Researcher: What surface does the binder cover? The target is a Nostocales protein containing a calcium/calmodulin-dependent protein kinase II association domain, and the starting design is an 83-residue minibinder.

Target: MKTIIARSALASFSAVALACLSIAPTTPVQAQANCPKVTSPQIAELFDRWNKSLQTGDPNAVTQNYAKNAVLLPTVSNKVRQNHAEIQDYFVKFLELKPVGQINDRNIRLYCGVAIDSGTYTFTVVNNGKTEEVQARYTFVYSKVGNQWLIAEHHSSGMPEKITSSAK

Starting design: NDDDDDDDDVYFVNSRYSKNASRARAILALAEQYVRSSSSSERQFLEKLRAQFDGMDVGDEEELEQFLAIAQRFLDHLIALHQ

Predicted structure:
């Protein structure tokens, strides 16, 4: 019979756990003090990197901006893309339009090892031999992976309301 | 000094100024993709447009609109050649 689980001694260890009461207040602040340094302009450059990769016409080059486990919620496909093969497949078709993106407005927020860039952007595309503009709302979530900042999540959604002043 | 004092946590782009300057950048970037395989005269004209844009006061809305009209016509020409 192991009522030696009388490791009520364990209860004693629980009492020692009382000494751990001083733990909670310290963690978040100290961790933030040791976070990788990054600035909002450096995060903004990640869009420029992604946008320049679009202009190569190479879906594999675009996909390299994304973390291996990244999630893409694209504007014009119902399928959520959850790995590099699925992400690359989306860009095979999207790059046929020769898209060039420009940020309209943006909000960058910095956290420990994570950065969020959200706003609206406009793509200039060539569709049926004509230049067209397509506006969308976006969120890029970046995480630090080794020596790089990579896209962990990218959501792009169409503008639900017509924008009359943006014609010119 | 202290790297934490970063006032650019939020980027904000002026709607009108940024819109036309952004369009100009997009037109030039598209033209570059077409010129990559084109004659040296089209390359030279694109570089002239880039130099003009780089030296432009993008707050001068009339000058920027005139530039956009020229750049767009050039891009339309390149697109037509590649159809």
């Amino acid at each position: 019979m192991k009522t030696i689980i009388a490791r009520s001694a364990l209860a004693s260890f629980s009492a020692v756990a009382l000494a751990c009461l001083s733990i909670a207040p310290t963690t978040p602040v100290q961790a933030q003090a040791n976070c990788p340094k990054v600035t909002s302009p450096q995060i903004a450059e990640l869009f420029d990197r992604w946008n320049k990769s679009l202009q190569t016409g190479d879906p594999n080059a675009v996909t390299q901006n994304y973390a291996k486990n990244a999630v893409l919620l694209p504007t014009v496909s119902n399928k959520v893309r959850q790995n590099h093969a699925e992400i690359q497949d989306y860009f095979v078709k999207f790059l046929e339009l020769k898209p060039v993106g420009q940020i309209n407005d943006r909000n960058i927020r910095l956290y420990c090892g994570v950065a969020i860039d959200s706003g609206t952007y406009t793509f200039t595309v060539v569709n049926n031999g004509k230049t067209e503009e397509v506006q969308a709302r976006y969120t890029f979530v970046y995480s630090k992976v080794g020596n790089q900042w990579l896209i962990a999540e990218h959501h792009s959604s169409g503008m639900p309301e017509k924008i009359t002043s943006s014609a010119k | 000094n202290d790297d934490d004092d970063d006032d650019d946590d939020v980027y904000f782009v002026n709607s009108r100024y940024s819109k036309n300057a952004s369009r100009a950048r997009a037109i030039l970037a598209l033209a570059e993709q077409y010129v990559r395989s084109s004659s040296s005269s089209e390359r030279q004209f694109l570089e002239k447009l880039r130099a003009q844009f780089d030296g432009m006061d993008v707050g001068d809305e009339e000058e920027l609109e005139q530039f956009l009209a020229i750049a767009q016509r050039f891009l339309d020409h390149l697109i037509a050649l590649h159809q």

Modeller: Mainly a patch of strands and adjoining loops. From the binder's second helix, Leu30 lies against the target's Lys98, Val100, Thr124 and Val126, while Arg23 forms a salt bridge with its Glu133. From the fourth helix, Gln72 hydrogen-bonds to the target's Thr131, and Ile79 meets its Val126 and Gly129. All structures and outcomes here are computed predictions about the interface, not measurements.

Researcher: What do the binder replacements D6Q and S22L do?

Modeller: Predicted binding is essentially unchanged. Position 6 has no lasting contact either way. Leu22 touches the target's Gln102, as serine does, and adds a backbone hydrogen bond to it, but the binder's Ala26 loses the target's Val100. Gain and loss may cancel.

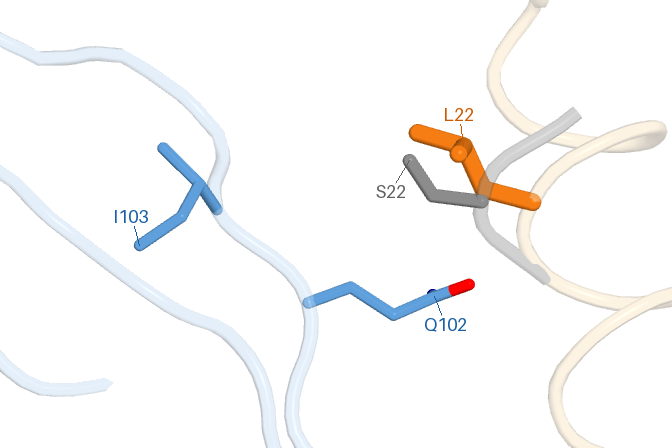
S22L beside the target's Gln102 and Ile103, with the old side chain gray, the new one orange and target residues blue. In every panel, a dashed line is a polar contact in that particular model; some don't hold up in repeat predictions, and the text doesn't count them.

Researcher: How about D9G with A29L?

Modeller: That variant is a poorer predicted binder. Position 9, in the first helix, only grazes the target before and after. Leu29 keeps alanine's contact with the target's Val100 and also reaches Gln55, so the contacts don't explain the decline.

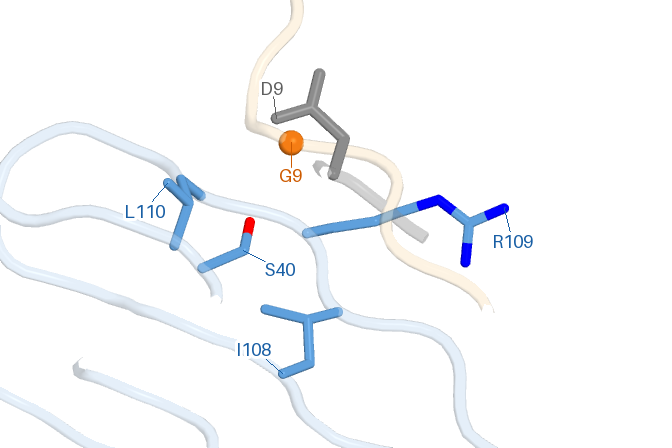
D9G near the target's Ile108, Arg109 and Leu110.

Researcher: And A26K with L30I, both in the second helix?

Modeller: They are computed to be strongly unfavorable. Lys26 extends beyond the target's Val100 to Gln102 and Thr124, while Ile30 keeps Val100 and Thr124 but loses Lys98 and Val126. The binder shifts, forming new hydrogen bonds to the target's Gln102 and Gln55. Lysine's length or isoleucine's branching near the backbone may spoil the original fit.

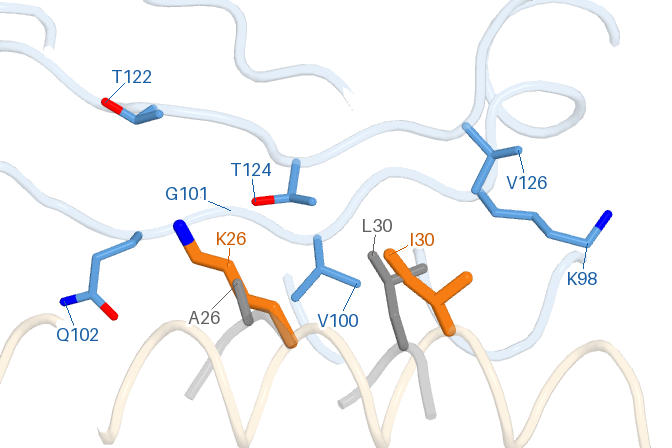
A26K and L30I by the target's Lys98, Val100, Gln102, Thr124 and Val126.

Researcher: What happens with F12L and I79T?

Modeller: This is a far poorer predicted binder, with no reliable placement on the target. Phe12, in a loop, only brushes the target's Arg106, whereas Ile79 rests against its Val126 and Gly129. A smaller, polar threonine plausibly weakens that nonpolar contact, though F12L may contribute.

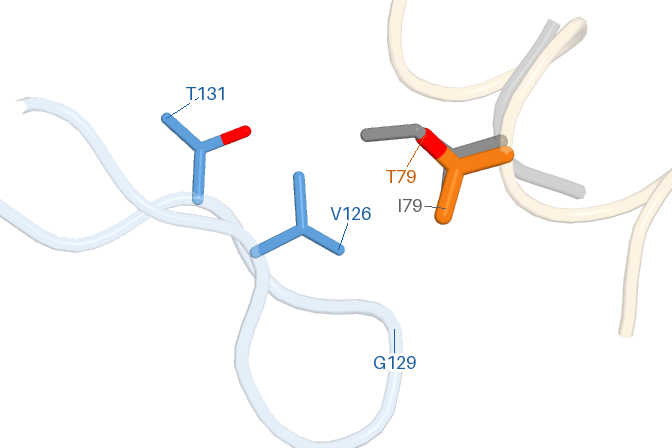
I79T near the target's Val126, Gly129 and Thr131.

Researcher: What about R23Y and L30F?

Modeller: The pair is computed to be highly unfavorable, and the binder's position becomes uncertain. Tyrosine lacks the charge for Arg23's salt bridge to the target's Glu133, and a rigid phenylalanine ring may not fit where Leu30 sits. Either could be responsible.

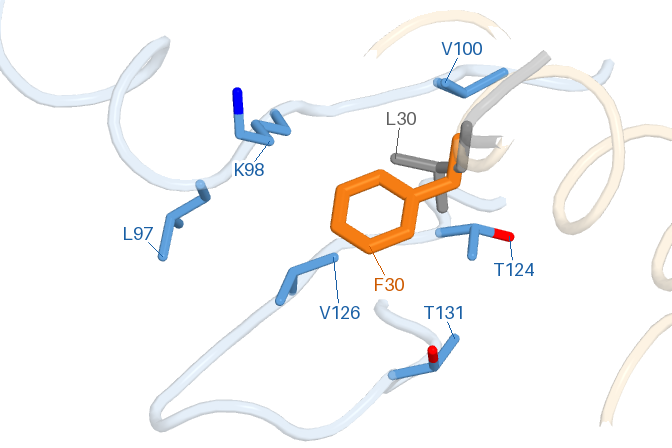
L30F near the target's Lys98, Val100 and Val126, with the variant laid onto the earlier pose.

Researcher: Does D8L with R25N change anything?

Modeller: The computed effect is about neutral. Position 8 holds no steady contact with either side chain, and Asn25 gives up arginine's faint touch on the target's Gln102. The binder's Ser22 and Ala26 also lose their contacts, suggesting those are dispensable.

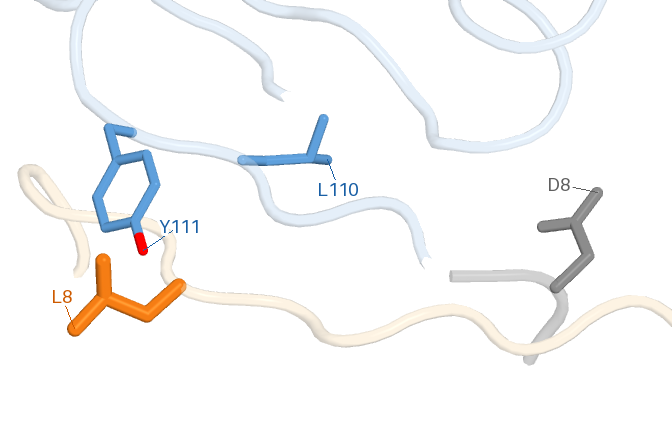
D8L near the target's Leu110 and Tyr111, with the old binder laid onto the new pose.

Researcher: How does R23I with A29Q fare?

Modeller: It is a much poorer predicted binder, without a dependable pose. Isoleucine cannot pair with the target's Glu133, and glutamine puts a longer, polar side chain where Ala29 meets the target's Val100. Both are plausible costs.

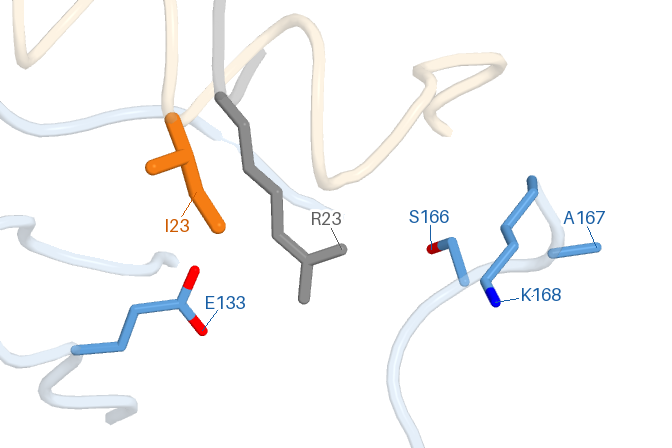
R23I near the target's Glu133, Ser166 and Ala167.

Researcher: And F12Y with N20S?

Modeller: Predicted binding stays about level. Tyr12 skims the target's Arg106, as phenylalanine does, and also Asn107. Position 20, in the second helix, has no persistent contact either way. These conservative replacements at the margin apparently matter little.

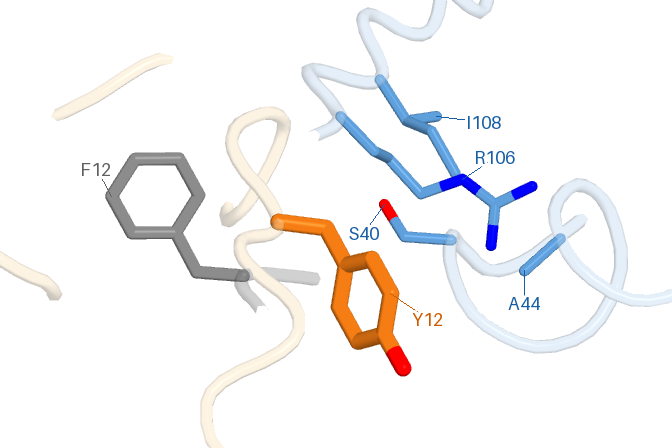
F12Y near the target's Arg106 and Ile108, with the old binder laid onto the new pose.

Researcher: What comes of A29N with L30F?

Modeller: Together they are computed to be very unfavorable, leaving no trustworthy pose. Both original residues touch the target's Val100, which may accommodate neither a polar amide nor a bulky ring. Phe30 has now appeared in both settings with another replacement, so its own cost remains an inference.

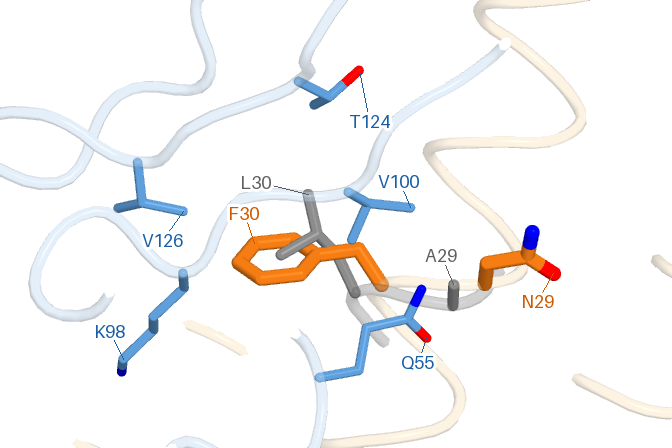
A29N and L30F by the target's Gln55, Lys98, Val100 and Val126.

Researcher: What about L30E and R36Q?

Modeller: The variant is a far poorer predicted binder, and no convincing complex emerges. Arg36, in a loop, hardly reaches the target's Gln55. The likelier cause is a charge replacing Leu30 between the target's valines, where shedding water would be costly despite nearby Lys98.

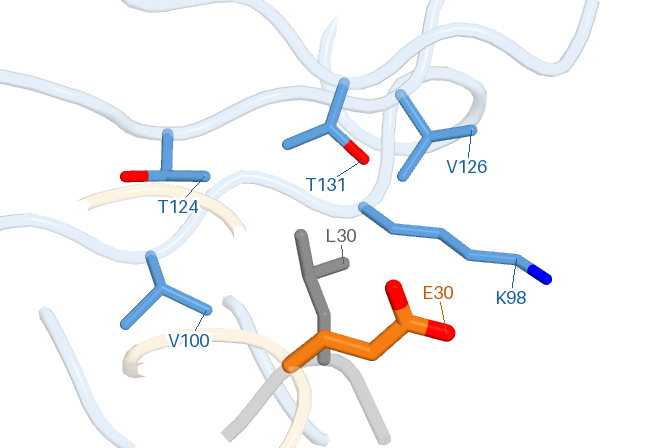
L30E among the target's Lys98, Val100, Thr124 and Val126.

Researcher: And L30A with L75Y?

Modeller: That combination is computed to be strongly unfavorable, with the pose unresolved. Alanine is nonpolar but probably too short to span Leu30's patch. Leu75, in the fourth helix, just grazes the target's Thr131, and a large tyrosine there could add crowding.

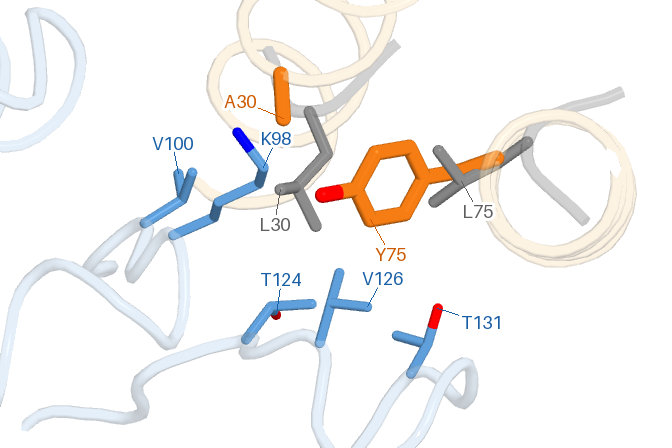
L30A and L75Y near the target's Val100, Val126 and Thr131, with the variant laid onto the earlier pose.

Researcher: How do D8E and Q33K behave?

Modeller: They give a much poorer predicted binder that has no settled placement. Asp8 makes no steady contact and tolerates leucine, so suspicion falls on position 33. Gln33 lies against the target's Gln55, and lysine there might be repelled by the target's Lys98.

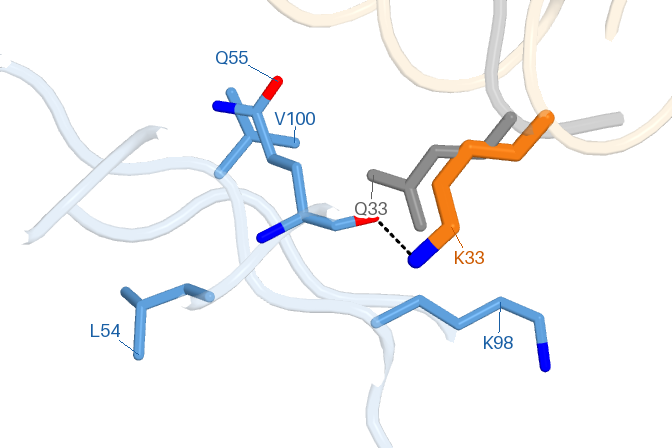
Q33K near the target's Leu54, Gln55 and Lys98.

Researcher: What of L30Q with L75E?

Modeller: These are computed to be highly unfavorable, and the pose is unreliable. Glutamine roughly matches Leu30 in size but offers an amide to the target's valines, while Glu75 brings a charge toward its Thr131. Losing nonpolar surface at either position could explain it.

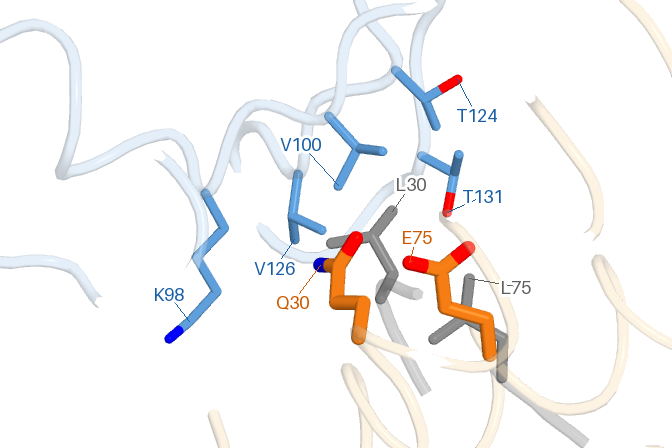
L30Q and L75E near the target's Val100, Val126 and Thr131, with the variant laid onto the earlier pose.

Researcher: And D8Y with Y11M?

Modeller: The variant is neither a better nor a poorer predicted binder. Tyr8 gains contact with the target's Arg109. In the adjoining loop, Met11 keeps tyrosine's contacts with the target's Ser40 and Pro41 but loses Ile108. This outlying region seems permissive.

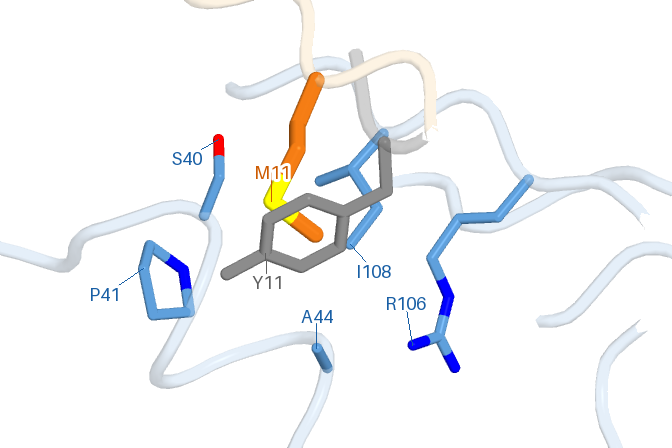
Y11M by the target's Ser40, Pro41 and Ile108.

Researcher: What do R23E and A26D do?

Modeller: The result is a far poorer predicted binder, lacking a credible pose. Glu23 turns the attraction to the target's Glu133 into likely repulsion, and Asp26 puts a charge where alanine meets the target's Val100. The working design remains the starting sequence.

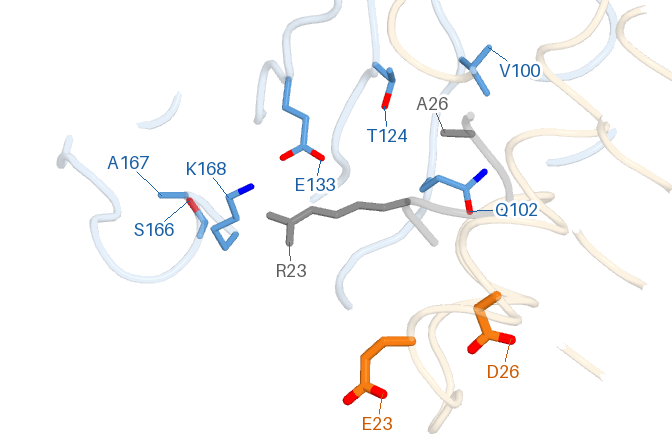
R23E and A26D near the target's Val100 and Glu133, with the variant laid onto the earlier pose.

Researcher: How about V13M and M56I, both in loops?

Modeller: They are computed to be favorable, and this becomes the working design. Val13 has no steady contact, but the longer methionine reaches the target's Asp105, and the binder's Tyr17 now rests on the target's Asn104. That wider footprint may explain the gain. Position 56 makes no lasting contact either way, though an indirect effect is possible.

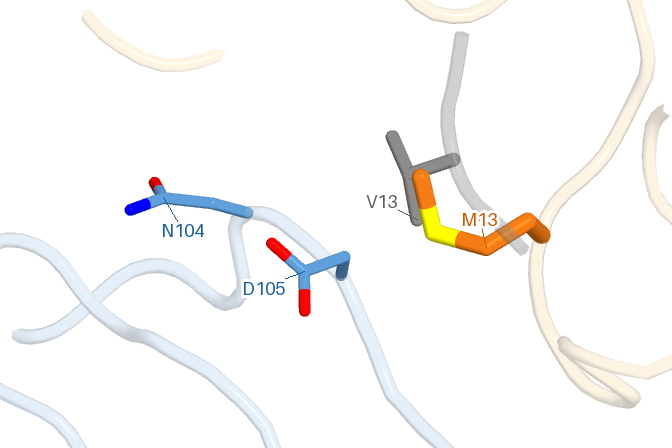
V13M beside the target's Asn104 and Asp105.

Researcher: On that background, what do L75I and A80K do?

Modeller: The variant is a better predicted binder, so both replacements join the working design. Where leucine only grazes the target's Thr131, Ile75 settles against it, perhaps because its branch lies nearer the backbone. Position 80, on the same helix, has no steady contact before or after, but cannot be excluded. The gain comes despite the binder's Leu30 losing the target's Val100 and Thr124.

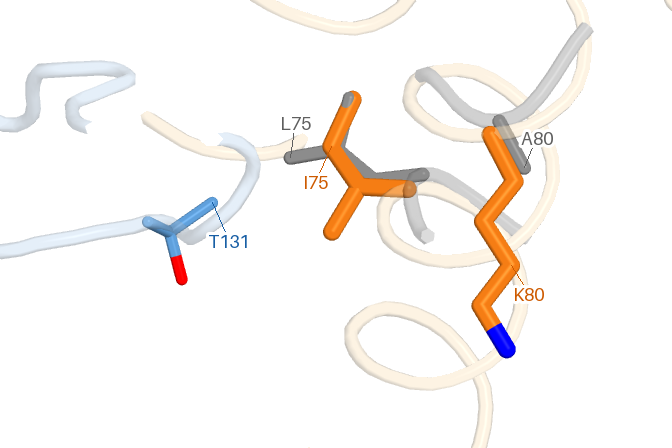
L75I and A80K with the target's Thr131.

Researcher: And A29L with G59D?

Modeller: That pair is computed to be unfavorable and is not kept. Leu29 again adds the target's Gln55 to alanine's Val100 contact, while loop position 59 has no steady partner either way. Both variants carrying A29L decline, suggesting that extra bulk fits poorly here, although the contacts show no cause.

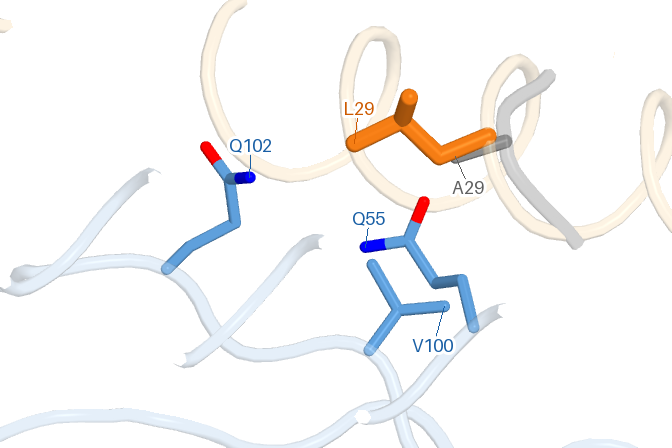
A29L near the target's Gln55, Val100 and Gln102.

Researcher: Which design comes out best overall?

Modeller: The one carrying V13M, M56I, L75I and A80K. It is a better predicted binder than the start, with a confidently modelled interface.

Final design: NDDDDDDDDVYFMNSRYSKNASRARAILALAEQYVRSSSSSERQFLEKLRAQFDGIDVGDEEELEQFLAIAQRFIDHLIKLHQ

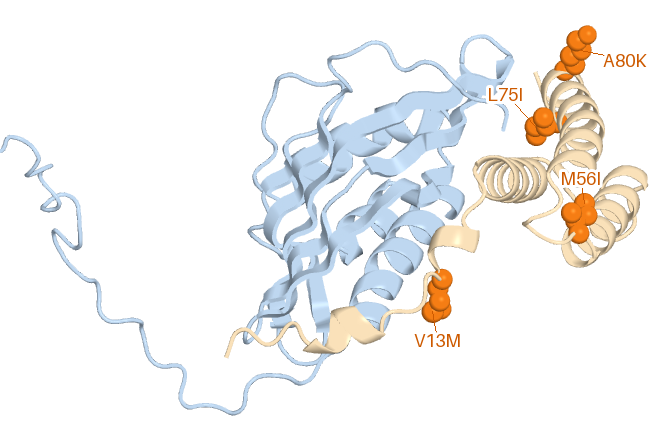
The whole final complex, with the target pale blue, the binder pale orange and side chains that differ from the start as orange spheres.

Researcher: So what does this target want from a binder?

Modeller: The predictions favor leucine at binder position 30 against the target's Lys98 and Val126, positively charged Arg23 opposite Glu133, and small Ala29 against Val100. Neutral Gln33 suits the target's Gln55, and Tyr34 adds ring contacts with Lys98 and Val126. On the fourth helix, they favor nonpolar Ile75 by the target's Thr131 and Ile79 by Val126 and Gly129, with Gln72 hydrogen-bonding to Thr131. The binder's Tyr17 extends the interface to the target's Asn104, while Met13's contact is no longer evident in the final complex.

Since every replacement comes paired, individual effects are inferred. Still, the predictions argue against reshaping Leu30 or making it polar, removing Arg23's charge, enlarging Ala29, placing charges at binder positions 26, 33 or 75, and putting a small polar residue at 79.